The starting design is a 76-residue helical minibinder that lays its first helix across a largely helical surface of its target, a Fido domain-containing protein. All structures and binding outcomes here come from computational prediction, and none is measured.

Target sequence: MKREIAHLTVAAVEAIHDEVLAAHGGAPSLRDRGMLESAVLAPQATMLGEPMIKDPVEIAAAYLHYICLNHPFIDGNKRAALGACLVFLDLNGLLADESVTTKAADAWERFVLDVAAGKIDRIECAKRLGKLLGPKKRR

Starting binder sequence: QIYDILAVFLFVMAVQFLRRLNGRVSKEDFVERVFEKFEKYVRELLGRPSEEQERDLRKARENVSYIYDNYFEYLA

Modelled complex:
């Protein structure tokens, strides 16, 4: 049975960005709406009615990768990218509990920094993300 | 700075609780439970917070309250 993927909207990513910046008291500022729209639509792109990316972990990595690289916000692009990735995973039942992130905070930070520096491509991003999420349950 | 990534973790933790509790908890209980769990992990990660970090944690508590009020408008 094929499971339907719940995707993020542009508005959801803007809301995530607002929330993750609120701790510093700054107003969120969009730098380039076109770059934001592109980064949100690419992970959910279809060809001939079929998703171009089918694996939800790869889709989550695409949100992180494209938001980081498209740099749509003036500030907080890394935080928004990570937030979008994690919310997407949670919406799709792939984020267990908070220990996945809180117990490995240094590893997640190094991962996001490597993505933002442009040092890893989308395939490697998905591989690193899969390792951080932990071993999949064997069928 | 480690605090930047912790803001993301707090937000995601709050969203997870709201989704899993399915609206079965009062705002006050939600804020207390989410923030207590988050503060526990912050202290395990950072040890004893500085005074600046304590101010950031108090601000983070206000953000959890805002998430409760606005969750259904953004993600539900």
């Amino acid at each position: 049975m094929k499971r339907e993927i719940a995707h993020l909207t542009v508005a959801a990513v803007e809301a995530i960005h607002d929330e993750v910046l609120a701790a510093h008291g700054g107003a969120p500022s969009l730098r380039d709406r076109g770059m934001l729209e592109s980064a949100v639509l690419a992970p959910q792109a279809t060809m001939l009615g079929e998703p171009m990316i089918k694996d939800p972990v790869e889709i989550a990595a695409a949100y992180l990768h494209y938001i980081c690289l498209n740099h749509p916000f003036i500030d907080g692009n890394k935080r928004a990218a990570l937030g979008a990735c994690l919310v997407f995973l949670d919406l799709n039942g792939l984020l267990a509990d908070e220990s996945v992130t809180t117990k490995a905070a240094d590893a997640w930070e190094r991962f996001v920094l490597d993505v933002a520096a442009g040092k890893i491509d989308r395939i490697e991003c998905a591989k690193r993300l899969g390792k951080l999420l932990g071993p999949k349950k064997r069928r | 700075q480690i605090y930047d990534i912790l803001a993301v973790f707090l937000f995601v933790m709050a969203v997870q609780f709201l989704r899993r509790l399915n609206g079965r908890v009062s705002k006050e209980d939600f804020v207390e439970r989410v923030f207590e769990k988050f503060e526990k992990y912050v202290r395990e990660l950072l040890g004893r917070p500085s005074e600046e970090q304590e101010r950031d944690l108090r601000k983070a508590r206000e953000n959890v309250s805002y998430i409760y009020d606005n969750y259904f408008e953004y993600l539900a």

Along that first helix, binder Ile5, Val8, Phe9, Phe11 and Val12 meet a mostly nonpolar patch that includes target Ile16, Val20, Leu82, Leu86 and Trp108. Salt bridges flank it, joining binder Asp4 to target Arg79 and binder Arg19 to target Asp90. The second helix reaches target Glu98 and Thr102, while the third passes target Ala15 and Glu19. Every substitution is made in the binder, and each variant is built on and compared with the best design so far, called the reference.

What happens on changing aspartate 4 to tyrosine and lysine 59 to methionine? The aspartate pairs with target Arg79, and the lysine, in the third helix, only grazes target Ala22 and Ala23.

Result: The variant underperforms badly in silico and cannot be placed reliably on the target. Losing the salt bridge is a plausible cause, but the two substitutions cannot be judged separately.

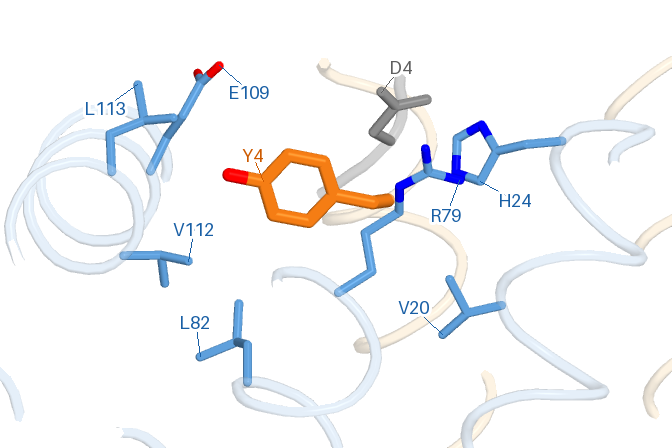
Aspartate 4 to tyrosine, with the old side chain gray, the new one orange and target residues, including His24 and Arg79, blue. Here and below, any dashes link polar atoms that lie close in one sampled model; the description keeps to bonds found in a majority of the models.

How does phenylalanine 11 to arginine fare? This first-helix ring rests against target Ile16, Glu19, Val20 and Val87.

Result: The substitution is expected to reduce affinity sharply, and no dependable binding arrangement emerges. Although target Glu19 offers an opposite charge, the other neighbors are hydrocarbon and probably make arginine costly to bury.

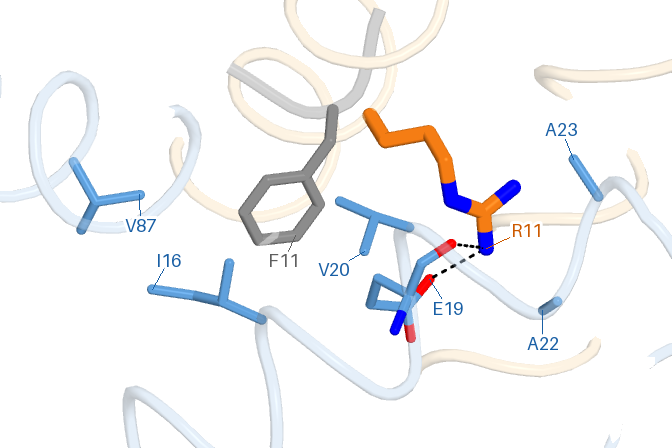
Phenylalanine 11 to arginine beside target Ile16, Glu19, Val20 and Val87.

Also in the first helix, binder Phe9 lies against target Thr101, Thr102, Ala105 and Trp108. What follows from phenylalanine 9 to glutamine?

Result: This is predicted to diminish binding, and the binder's placement becomes uncertain. A flexible, polar amide probably cannot replace the broad nonpolar surface of the ring.

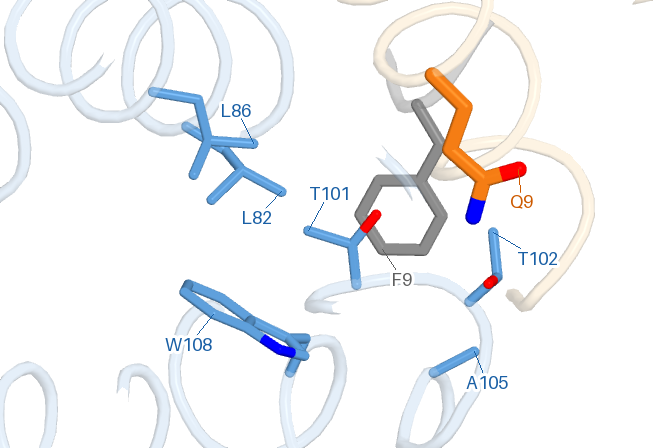
Phenylalanine 9 to glutamine near target Thr101, Thr102, Ala105 and Trp108.

What about phenylalanine 11 to histidine, which exchanges the ring touching target Ile16, Glu19, Val20 and Val87 for a smaller one?

Result: The variant underperforms the reference in silico. Histidine keeps target Ile16, Glu19 and Val20 but no longer reaches Val87, while binder Tyr74 picks up target Ala12. The ring's polarity is probably a poor match for this oily site.

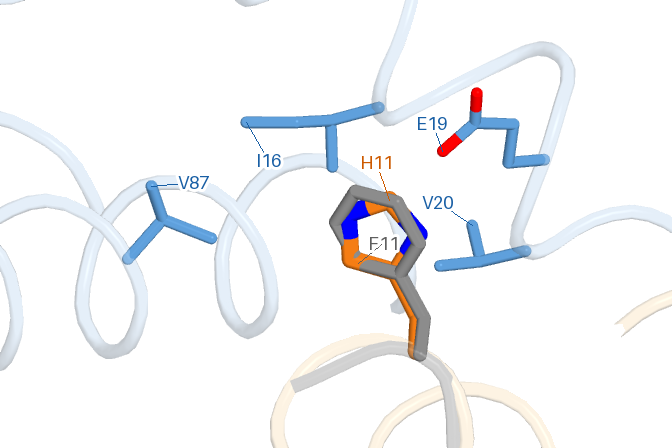
Phenylalanine 11 to histidine among target Ile16, Glu19, Val20 and Val87.

How does the same exchange, phenylalanine 9 to histidine, play out where the old ring meets target Thr101, Thr102, Ala105 and Trp108?

Result: It is expected to reduce affinity greatly, leaving no trustworthy model of the complex. Together with the glutamine variant, this suggests that the site needs hydrophobic character and that a flat ring alone is insufficient.

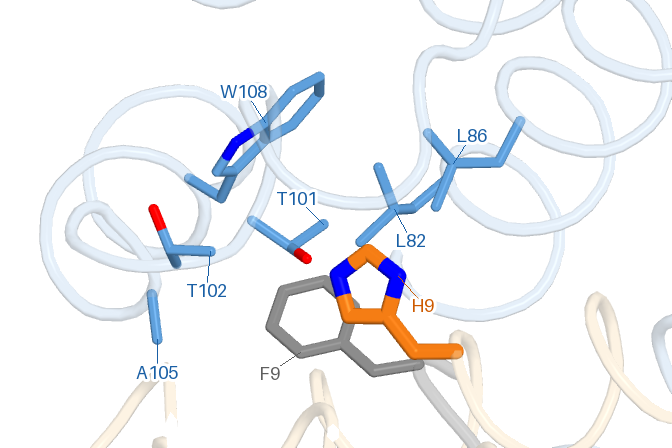
Phenylalanine 9 to histidine with target Leu82, Leu86, Ala105 and Trp108.

Binder Val8, in the first helix, sits among target Val20, Arg79 and Leu82. What is the effect of valine 8 to tryptophan?

Result: Predicted binding is severely diminished, and the binder finds no well-defined position. The large indole probably cannot fit the space valine occupies without forcing the helices apart.

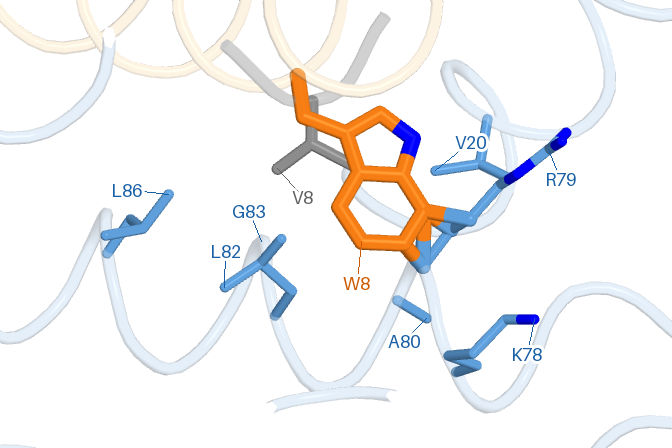
Valine 8 to tryptophan near target Val20, Arg79, Leu82 and Gly83.

In the third helix, binder Tyr66 leans on target Glu19. How does tyrosine 66 to leucine compare?

Result: This variant outperforms the starting design in silico and becomes the reference. Leucine only brushes target Glu19, binder Phe11 loses target Val87, and binder Gln16 stops packing against target Leu95. These contacts do not explain the improvement.

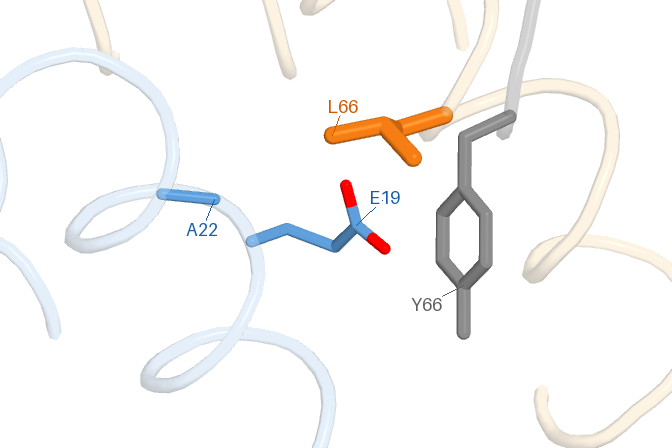
Tyrosine 66 to leucine beside target Glu19 and Ala22.

One turn along, binder Asn70 touches target Glu19 and hydrogen-bonds to it. What does asparagine 70 to phenylalanine do?

Result: It is expected to enhance affinity and is carried forward. The ring spreads over target Ala15, Ile16 and Glu19, and the added nonpolar packing probably outweighs the lost hydrogen bond. Among other adjustments, binder Phe11 regains target Val87, and binder Asn63 bonds to the backbone of target Ala22.

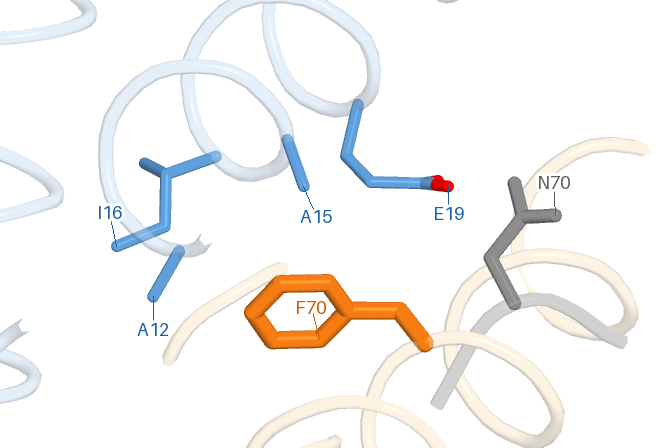
Asparagine 70 to phenylalanine with target Ala12, Ala15, Ile16 and Glu19.

What comes of combining phenylalanine 11 to tryptophan with valine 12 to arginine? The phenylalanine contacts target Ile16, Glu19, Val20 and Val87, and the valine rests on target Leu86.

Result: The pair underperforms by a wide margin in silico. Tryptophan meets target Ala12, Ile16 and Val87 and hydrogen-bonds to Glu19, while arginine forms a salt bridge with target Asp90. However, the binder shifts, and its Ile5 loses target Leu82, Trp108 and Glu109. Added bulk may unseat the helix, though neither substitution can be blamed alone.

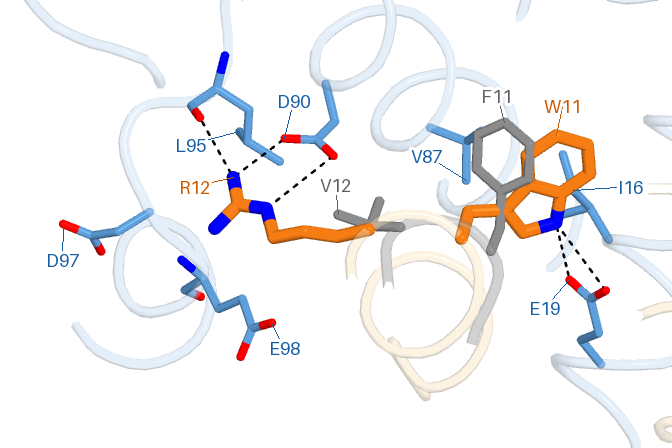
Phenylalanine 11 to tryptophan and valine 12 to arginine, with the old binder overlaid on the new pose, near target Ile16, Glu19, Val87 and Asp90.

How does phenylalanine 11 to leucine fare, again replacing the ring that meets target Ile16, Glu19, Val20 and Val87?

Result: Leucine is predicted to boost binding and joins the reference. It keeps target Ile16, Val20 and Val87 and gives up Glu19, while binder Ala7 gains target Val20 and binder Ile67 gains target Glu19. Binder Asp4 and Asn63 each lose a hydrogen bond. Across the variants at position 11, a compact, wholly nonpolar side chain appears to fit best.

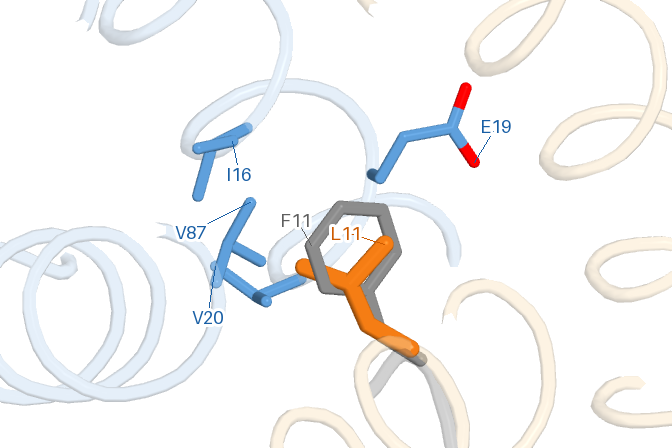
Phenylalanine 11 to leucine among target Ile16, Glu19, Val20 and Val87.

Binder Asp4 forms a salt bridge with target Arg79, and binder Ala7 touches target Val20. What happens with aspartate 4 to glutamate plus alanine 7 to serine?

Result: Predicted binding is essentially unchanged, so the reference stays. Glutamate touches target Arg79 without the salt bridge, serine hydrogen-bonds to the backbone of target Val20, and binder Leu11 loses that valine. The gains and losses may cancel.

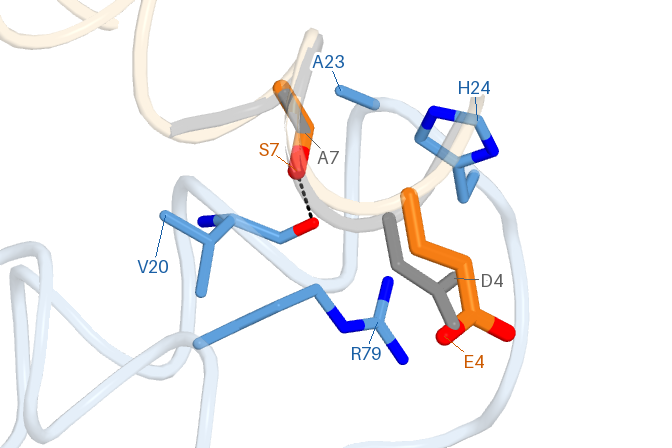
Alanine 7 to serine and aspartate 4 to glutamate near target Val20, Ala23, His24 and Arg79.

What about valine 15 to lysine with arginine 20 to histidine, farther along the first helix? The valine scarcely reaches target Asp90, and the arginine hydrogen-bonds to the backbone of target Ala96.

Result: Together they are expected to reduce affinity drastically, and the complex cannot be modelled with confidence. Histidine may be too short to reach the target loop, or lysine may be poorly accommodated at the interface edge.

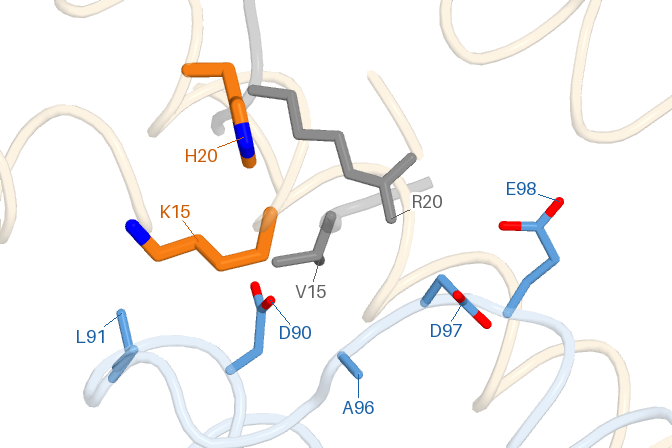
Valine 15 to lysine and arginine 20 to histidine with target Asp90, Leu91, Ala96 and Asp97.

Binder Gln16 hydrogen-bonds to target Asp90 and the Leu95 backbone and touches Asp97, while binder Phe70 covers target Ala15, Ile16 and Glu19. What follows from glutamine 16 to alanine with phenylalanine 70 to asparagine?

Result: In silico, the variant underperforms heavily, with no convincing placement. It reverses an earlier gain at position 70 and removes the glutamine's hydrogen-bonding group. Both may contribute, but the glutamine's share is not isolated.

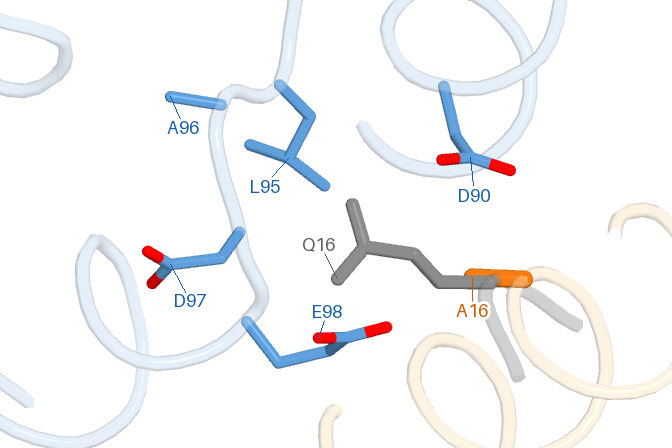
Glutamine 16 to alanine beside target Asp90, Leu95, Ala96 and Asp97.

In the third helix, binder Asp56 makes no lasting contact with the target, and binder Leu66 just skims target Glu19. How do aspartate 56 to phenylalanine and leucine 66 to serine fare together?

Result: The combination is predicted to boost binding, and both substitutions are kept. Phenylalanine settles against target Ala23 and His24, and serine hydrogen-bonds to target Glu19. Elsewhere, binder Asp4 bonds to target His24 and binder Arg20 trades target Ala96 for a salt bridge with Asp97, though binder Ile5 and Met13 lose some packing. Either the wider footprint or the new polar contacts could account for the gain.

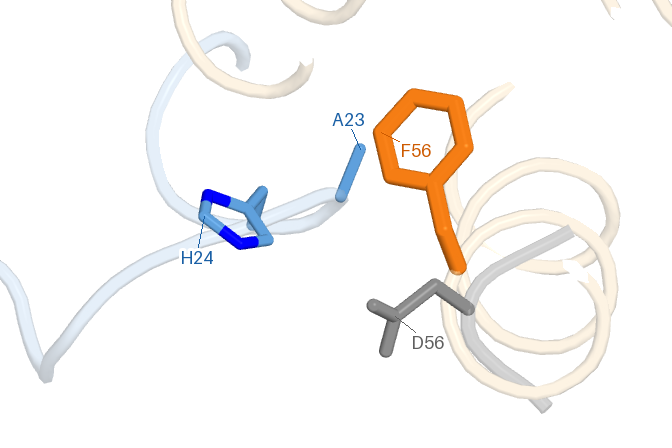
Aspartate 56 to phenylalanine next to target Ala23 and His24.

What is the effect of aspartate 4 to glutamate with serine 66 to arginine? The aspartate now engages target His24 and Arg79, and the serine bonds to target Glu19.

Result: Expected affinity stays about level, and neither substitution is kept. Glutamate retains the salt bridge to target Arg79 but drops His24. Arginine pairs with target Glu19 and touches Ala22, while binder Phe56 loses target Ala23 and binder Arg20 loses its bridge to target Asp97. The variant seems to exchange contacts of similar worth.

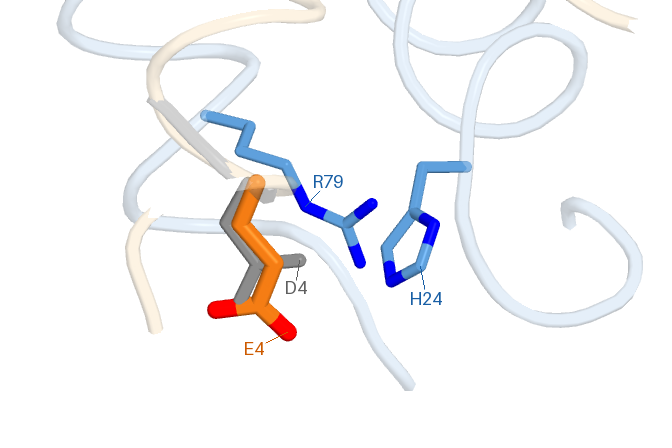
Aspartate 4 to glutamate with target His24 and Arg79.

Binder Phe70 lies across target Ala15, Ile16 and Glu19. How does phenylalanine 70 to tryptophan compare?

Result: The larger ring is predicted to diminish binding. It keeps target Ala15 and adds a hydrogen bond to Glu19 but loses Ile16, and binder Gln16 and Tyr41 also shed contacts. As with asparagine here, bonding to target Glu19 appears less valuable than covering Ile16.

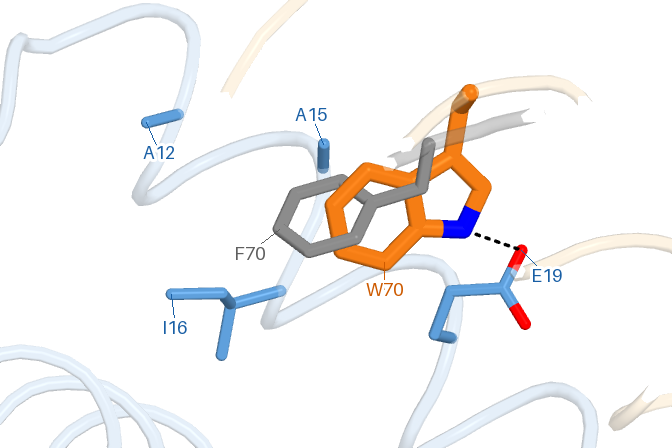
Phenylalanine 70 to tryptophan near target Ala12, Ala15, Ile16 and Glu19.

Binder Ile67, in the third helix, rests against target Glu19. What does isoleucine 67 to arginine do?

Result: It is expected to reduce affinity substantially. Arginine does form a salt bridge with target Glu19, but binder Asn63 loses its hydrogen bonds to that residue, and binder Phe56 loses target Ala23. The new charge pair probably disrupts an arrangement worth more than it adds.

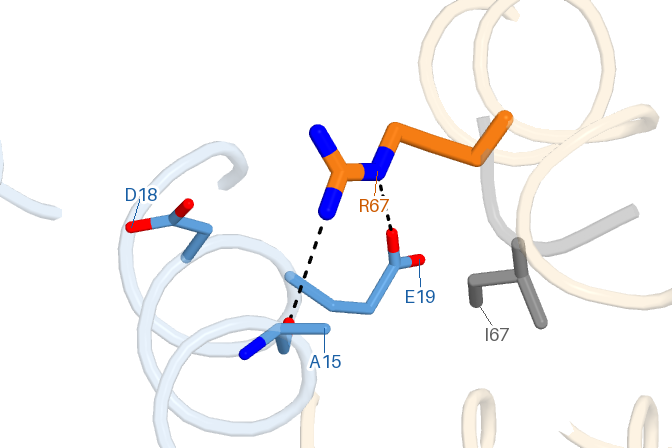
Isoleucine 67 to arginine beside target Ala15, Asp18 and Glu19.

What happens with glutamine 1 to asparagine and tyrosine 41 to histidine? The N-terminal glutamine bonds through its backbone to target Glu109, and the second-helix tyrosine touches target Thr101 and Thr102, bonding to the latter's backbone.

Result: The variant roughly matches the reference in silico and is not adopted. Asparagine preserves the backbone bond, which needs no particular side chain. Histidine keeps only the packing on target Thr102, binder Ile5 regains target Leu82, and binder Arg20 loses its bridge to target Asp97. Both positions appear to tolerate these related side chains.

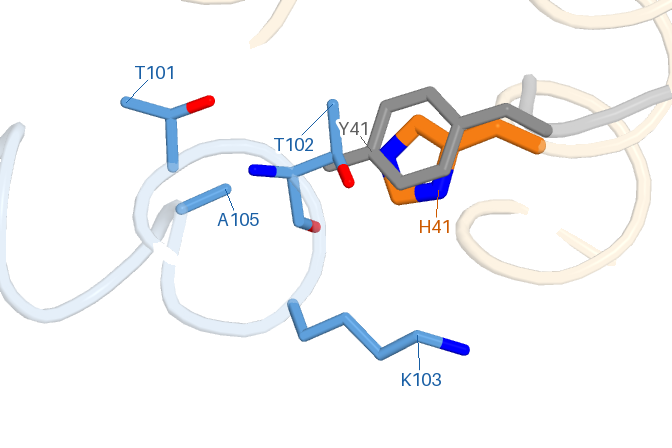
Tyrosine 41 to histidine near target Thr101, Thr102, Lys103 and Ala105.

The best design overall carries phenylalanine 11 to leucine, aspartate 56 to phenylalanine, tyrosine 66 to serine (by way of leucine) and asparagine 70 to phenylalanine. It far outperforms the starting design in silico, and its interface is predicted with confidence.

Final binder sequence: QIYDILAVFLLVMAVQFLRRLNGRVSKEDFVERVFEKFEKYVRELLGRPSEEQERFLRKARENVSSIYDFYFEYLA

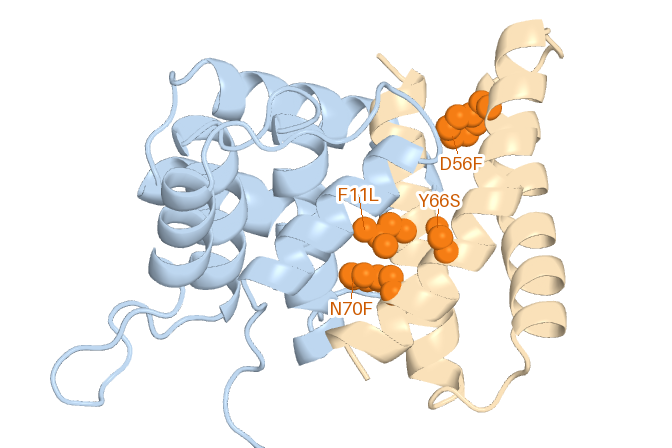
The whole final complex, with the target pale blue, the binder pale orange and the side chains that differ from the start as orange spheres.

Against this target, the predictions favor a closely fitted nonpolar face on the binder's first helix: a small side chain such as valine at position 8, phenylalanine at 9 against target Trp108, and leucine at 11 against target Ile16, Val20 and Val87. Binder Ile5 and Val12 complete that face. Polar residues border it, with either acid at position 4 facing target Arg79, and binder Gln16, Arg19 and Arg20 engaging target Asp90 and the nearby loop, although their individual contributions are not isolated.

On the third helix, the predictions favor phenylalanine at 70 over target Ala15 and Ile16, isoleucine at 67, and the combination of phenylalanine at 56 with serine at 66, a position that accepts varied side chains. They disfavor polar or charged replacements at 9 and 11, tryptophan at 8 or 70, and new hydrogen bonds or salt bridges to target Glu19 that cost the packing on target Ile16 or the bonds made by binder Asn63.